The target is the phosphocarrier protein HPr from an unclassified Collinsella.

Target sequence: MQTFVYEITDPAGLHARPATSIAAEASRWPCEIIVALDRTRDRVSACDLMGLMGLDARQGDRLQVSADGSRASEALASLLPVFDF

Starting binder sequence: SPYEVIDESGKKARAIAKFTIDEDVDEDDEDNGTFALIRIKGKLIGIFIPYKLIRPSYLNKPFESTDNEGRKWRVIIKEINPDNTIIIVAEEI

The structures here are computed rather than measured, so read every effect on binding as a prediction.

The first mutant swaps the binder's glycine 33 to histidine and isoleucine 45 to tyrosine. Compared with the starting design, our first reference, it is predicted to reduce affinity sharply. Gly33 lies in a strand whose backbone hydrogen-bonds to target Met1 and Thr3. Histidine keeps those bonds and adds contact with target Gln2, while position 45 only grazes target Leu80 either way. Elsewhere, binder Thr20 loses a hydrogen bond to target Gln64, but the contacts hardly explain so large a drop.

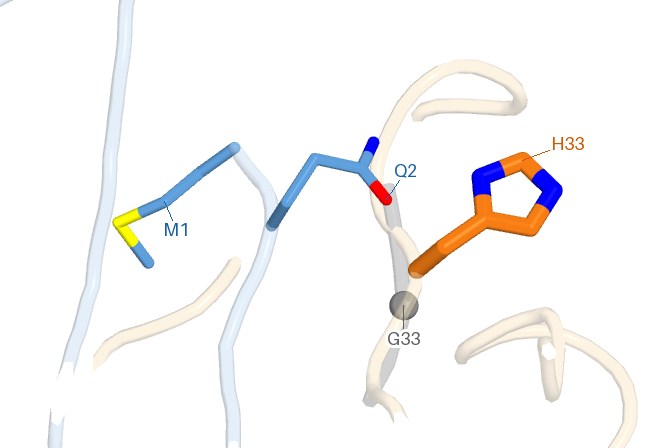
Glycine 33 to histidine beside target Met1 and Gln2, with the old side chain gray, the new one orange and target residues blue. Throughout, dashed lines are the polar contacts of just the one model drawn; the description keeps to bonds found in a majority of the models.

Were the binder to take on phenylalanine 35 to methionine and leucine 44 to valine, the predicted result would be a large loss of binding. Met35 keeps the backbone pairing with target Thr3 and the contact with Leu76, trading Gln2 for Phe4. In another binder strand, Leu44 spans target Tyr6, Leu80 and Asp84, whereas the shorter valine reaches only Leu80. Thinner hydrophobic packing is a plausible cause.

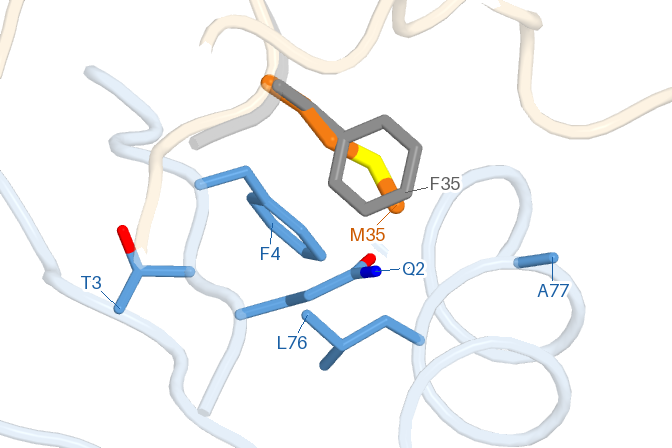
Phenylalanine 35 to methionine among target Gln2, Thr3, Phe4, Leu76 and Ala77.

The mutant with leucine 44 to alanine and phenylalanine 48 to leucine is predicted to bind far more weakly than the reference. It cannot be placed reliably on the target, so there are no new contacts to read. Both swaps remove bulk, from Leu44's patch and from where binder Phe48 rests against target Gln2.

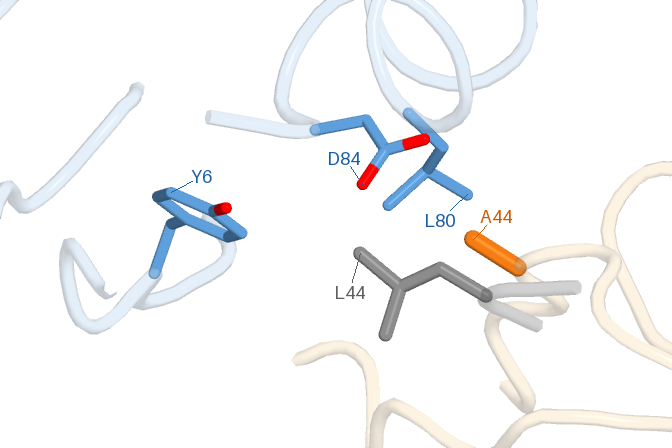
Leucine 44 to alanine near target Tyr6, Leu80 and Asp84.

Swapping tyrosine 3 to aspartate and threonine 34 to glutamine is predicted to leave affinity about the same. Binder position 3 lets go of target Tyr6, and Gln34 leans on target Thr3 where threonine made a hydrogen bond. Neither original interaction seems essential, though the reference stays as it is.

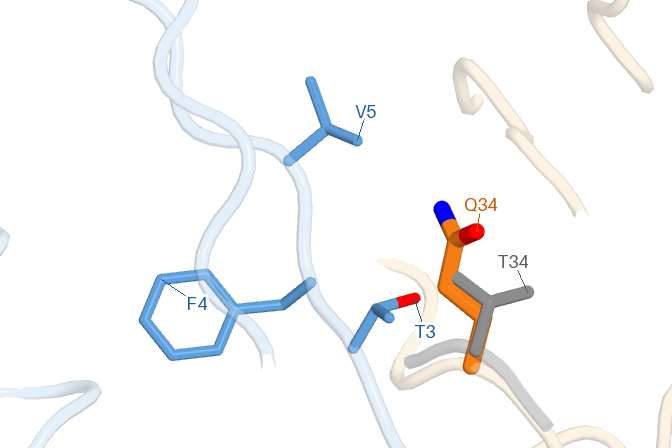
Threonine 34 to glutamine alongside target Thr3, Phe4 and Val5.

With phenylalanine 35 to alanine alone, the expected result is a large loss of binding. The original ring lies against Gln2 on the target's strand and Leu76 on its helix, and without it the model finds no dependable placement. Alanine could still pair through its backbone, so the side chain itself appears to anchor the binder.

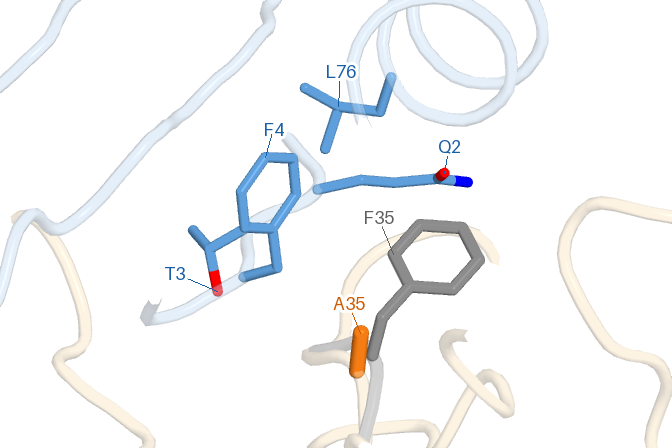
Phenylalanine 35 to alanine, laid onto the earlier design's pose, with target Gln2, Thr3, Phe4 and Leu76.

The mutant combining leucine 44 to arginine with phenylalanine 48 to leucine is a far weaker binder in the prediction, and its position on the target is uncertain. Arginine might seem a good partner for target Asp84, but Leu44 also covers target Tyr6 and Leu80, where a charge could be costly to bury. The swap at 48 may share the blame.

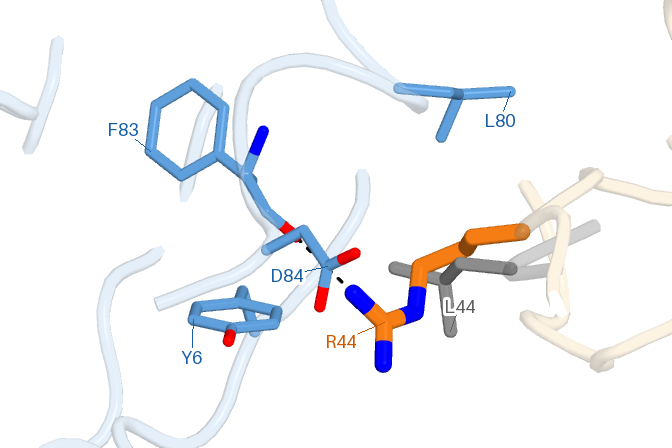
Leucine 44 to arginine near target Tyr6, Leu80, Phe83 and Asp84.

Changing tyrosine 3 to isoleucine, threonine 34 to asparagine and arginine 39 to histidine is predicted to reduce affinity. Ile3 leaves target Tyr6, Asn34 only brushes target Thr3 and Val5, and His39 gives up arginine's salt bridge to target Asp84. Since positions 3 and 34 tolerated other swaps, the missing salt bridge is the leading suspect.

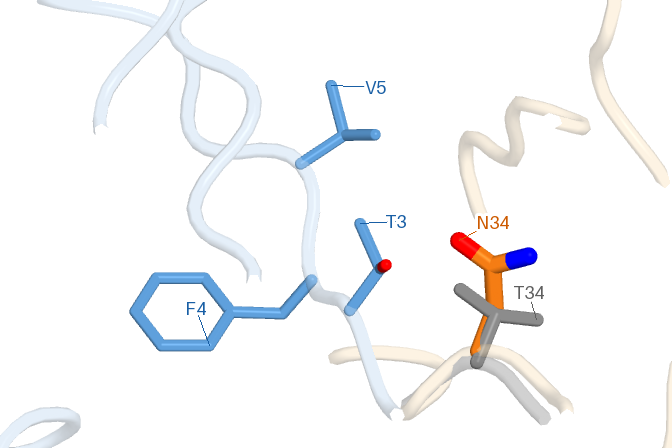
Threonine 34 to asparagine alongside target Thr3, Phe4 and Val5.

Were the binder to take on phenylalanine 19 to tyrosine and threonine 20 to proline, the modeled result would be improved binding. Tyr19 loses a faint contact with target Val5. Pro20, in a loop, exchanges threonine's hydrogen bonds to target Gln64 for packing against Thr3, and binder Gly33 gains a backbone hydrogen bond to that same Thr3. Proline may stiffen the loop, but neither swap is tested alone. Both carry forward into the new reference.

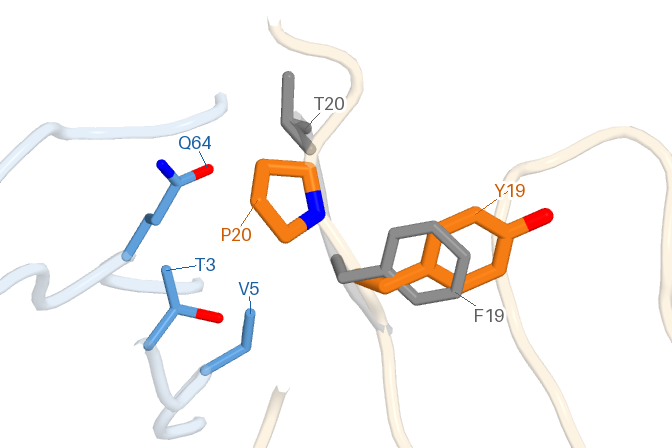
Threonine 20 to proline and phenylalanine 19 to tyrosine, with target Thr3, Val5 and Gln64.

The mutant with leucine 37 to histidine and tyrosine 51 to glutamine is predicted to be much weaker than this reference, with no trustworthy bound arrangement. Leu37, on the binder's pairing strand, sits against target Phe4, Tyr6 and Leu80, a greasy surface that probably suits a polar ring poorly. The other swap removes a loop tyrosine that hydrogen-bonds to target Thr3.

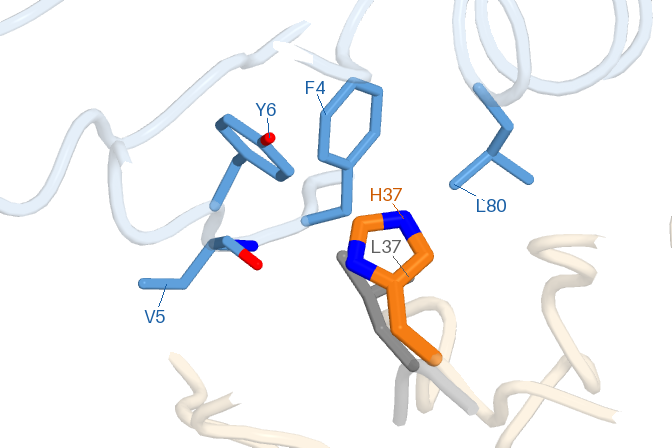
Leucine 37 to histidine near target Phe4, Val5, Tyr6 and Leu80.

Phenylalanine 35 to tryptophan, compared with the reference, is predicted to enhance affinity. In the reference, phenylalanine touches target Leu76 and Leu80. The larger indole keeps these and the backbone pairing with Thr3, reaches target Phe4 and Ala77, and hydrogen-bonds to target Gln2. It seems to fill the space between the target's strand and helix more completely, which fits the poor showing of the smaller residues. Trp35 joins the reference.

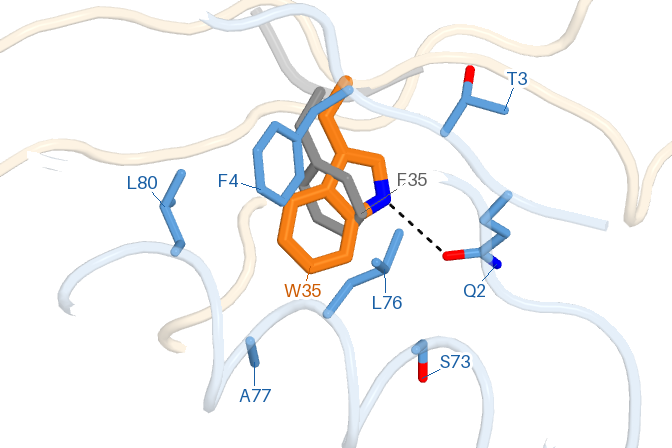
Phenylalanine 35 to tryptophan among target Gln2, Thr3, Phe4, Ser73, Leu76, Ala77 and Leu80.

If the binder takes on isoleucine 21 to methionine, leucine 37 to tyrosine and phenylalanine 48 to histidine, the predicted result is a severe loss of binding. No convincing complex emerges. Binder Ile21 has no lasting target contact to lose, so suspicion falls on the other swaps: a bulky ring facing target Phe4 and Leu80, and a smaller, more polar one beside target Gln2.

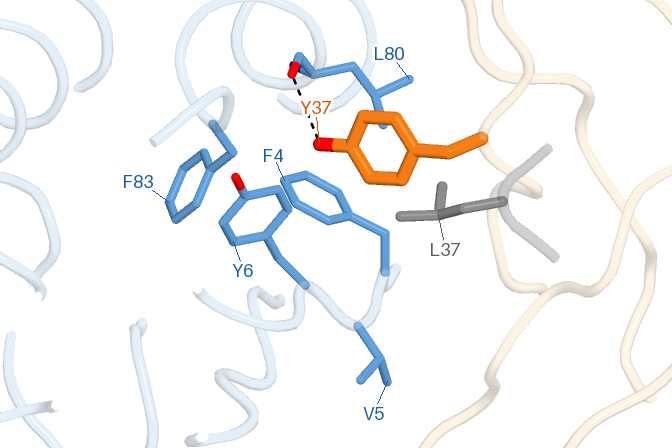
Leucine 37 to tyrosine near target Phe4, Val5, Tyr6, Leu80 and Phe83.

The mutant carrying asparagine 32 to serine, glycine 33 to isoleucine and asparagine 68 to threonine is expected to bind more weakly. The shorter Ser32 loses the hydrogen bond to the backbone of target Met1. Ile33 keeps the strand pairing and touches target Gln2, while loop residue 68 moves from target Ala77 to Leu80. Binder Arg39 and Leu44 also lose hold of target Asp84, suggesting a shift across the interface.

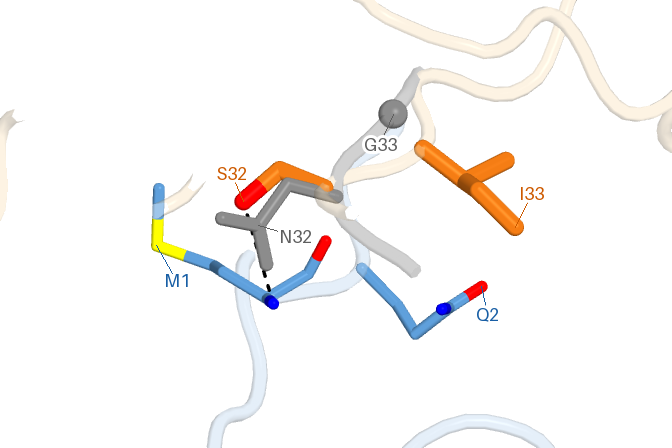
Glycine 33 to isoleucine and asparagine 32 to serine beside target Met1 and Gln2.

Swapping lysine 18 to arginine, proline 20 back to threonine and threonine 85 to serine is predicted to raise affinity. On its strand, Arg18 keeps lysine's contact with target Val5, loses a salt bridge to target Asp38, and lies against target Arg62 despite their like charges, as flat guanidinium groups can. Thr20 restores the hydrogen bonds to target Gln64, so proline is not needed here. Ser85 drops a marginal contact with target Arg62, and binder Asp22 regains a salt bridge to target Arg43. The credit cannot be divided, and all three swaps enter the reference.

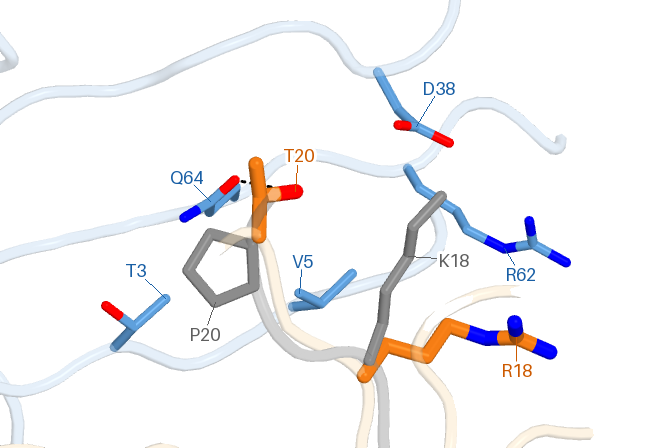
Lysine 18 to arginine and proline 20 to threonine, with target Thr3, Val5, Asp38, Arg62 and Gln64.

With arginine 18 to asparagine and asparagine 68 to isoleucine, the computed result is a loss of binding. Asn18 still meets target Val5 but no longer reaches Arg62. Ile68 adds target Leu80 to its contact with Ala77, while binder Trp35 loses Leu80, so the two may compete for that part of the helix.

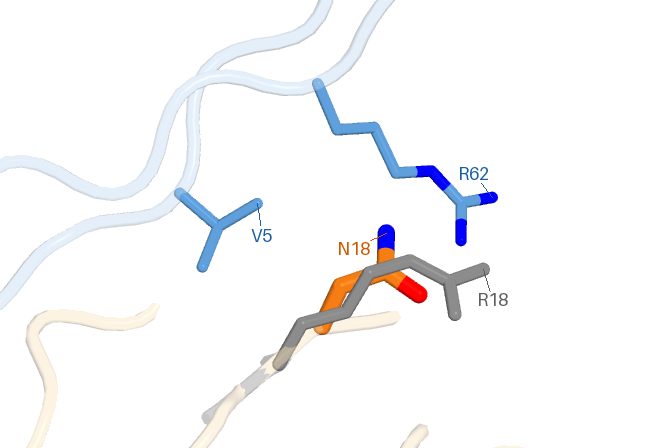
Arginine 18 to asparagine beside target Val5 and Arg62.

The arginine 18 to alanine mutant is predicted to be a weaker binder than the reference. Alanine likewise keeps target Val5 and loses Arg62. Binder Thr20 also loses its backbone hydrogen bond to target Gln64, and binder Arg39 and Leu44 part from target Asp84. This lone swap suggests that a long side chain at 18 is worth more than relief from the nearby positive charge.

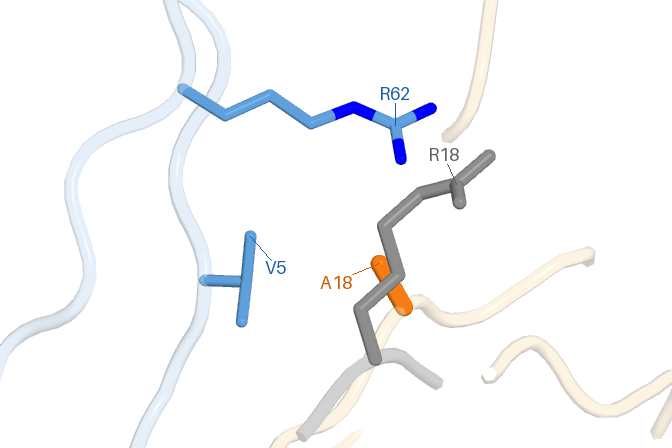
Arginine 18 to alanine beside target Val5 and Arg62.

Leucine 37 to phenylalanine is predicted to cut affinity steeply. Locally it looks attractive, since the ring keeps target Phe4 and Leu80 and adds Tyr6. But binder Trp35 loses target Phe4, Thr20 loses its backbone bond to target Gln64, and Asp22 loses its salt bridge to target Arg43. The ring may be too bulky to let its neighbors settle, which would also fit the histidine and tyrosine mutants.

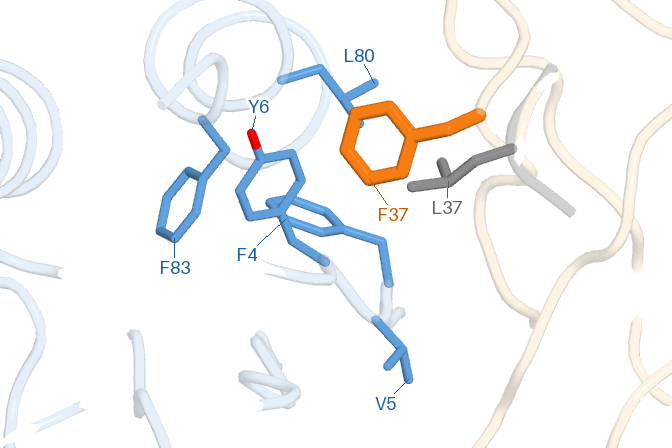
Leucine 37 to phenylalanine among target Phe4, Val5, Tyr6, Leu80 and Phe83.

Were the binder to take on leucine 44 to glutamate, the predicted result would be a major loss of binding. Where leucine covers target Tyr6, Leu80 and Asp84, glutamate only skims Tyr6 and Phe83. A carboxylate is probably unwelcome on a hydrophobic patch next to an aspartate. With the valine, alanine and arginine mutants, this points to a need for a nonpolar side chain of leucine's reach.

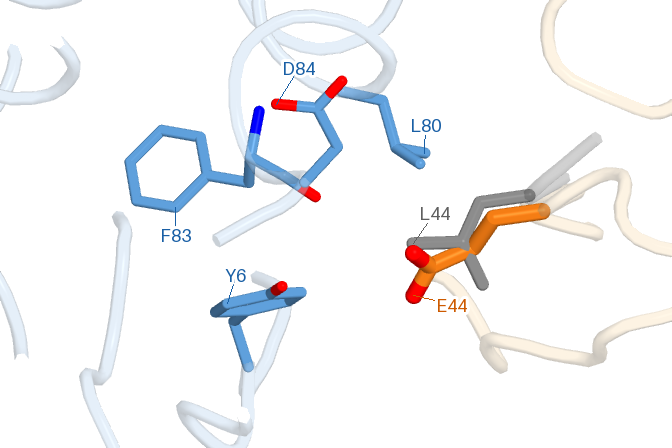
Leucine 44 to glutamate near target Tyr6, Leu80, Phe83 and Asp84.

The mutant with arginine 39 to glutamine, glycine 46 to proline and phenylalanine 48 to leucine is modeled as a far weaker binder. Gln39 forfeits the salt bridge to target Asp84, Pro46 meets target Ala77 where glycine grazed Leu80, and Leu48 still touches target Gln2. Proline lacks a backbone NH and may distort its strand. Binder Arg18 gains a salt bridge to target Glu7, but Trp35 loses target Phe4 and Asp22 loses target Arg43.

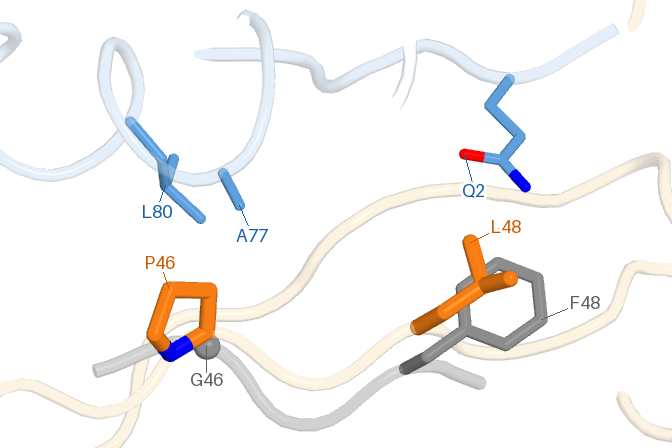
Glycine 46 to proline and phenylalanine 48 to leucine near target Gln2, Ala77 and Leu80, with the old binder laid onto the new pose.

The best design is therefore the standing reference, which differs from the start by lysine 18 to arginine, phenylalanine 19 to tyrosine, phenylalanine 35 to tryptophan and threonine 85 to serine. It is predicted to bind far better than the start, with a confidently modeled interface.

Final binder sequence: SPYEVIDESGKKARAIARYTIDEDVDEDDEDNGTWALIRIKGKLIGIFIPYKLIRPSYLNKPFESTDNEGRKWRVIIKEINPDNSIIIVAEEI

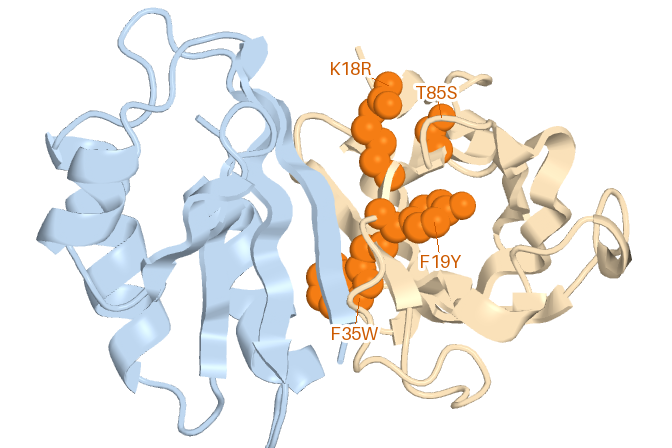
The whole final complex, with the target pale blue, the binder pale orange and side chains that differ from the start as orange spheres.

Against this target, the predictions favor a binder strand that pairs with target Met1 and Thr3 through positions 33 and 35 and sets hydrophobic side chains between the target's strand and helix. Binder position 35 does best with a large aromatic, tryptophan, against target Phe4, Leu76, Ala77 and Leu80. Positions 37 and 44 favor leucine, together covering target Phe4, Tyr6 and Leu80. At the edge, the models favor a long side chain such as arginine at 18, over target Val5 and Arg62.

Less certain, because their swaps never come alone, are the cases for keeping binder Arg39 opposite target Asp84, Phe48 against target Gln2, and Gly33 and Gly46 in their strands. Binder positions 3, 20 and 34 appear more forgiving. The predictions argue against shrinking 18, 35 or 44, putting a ring at 37, or placing a charge at 44, and they warn that a new local contact can come at the expense of the rest of the interface.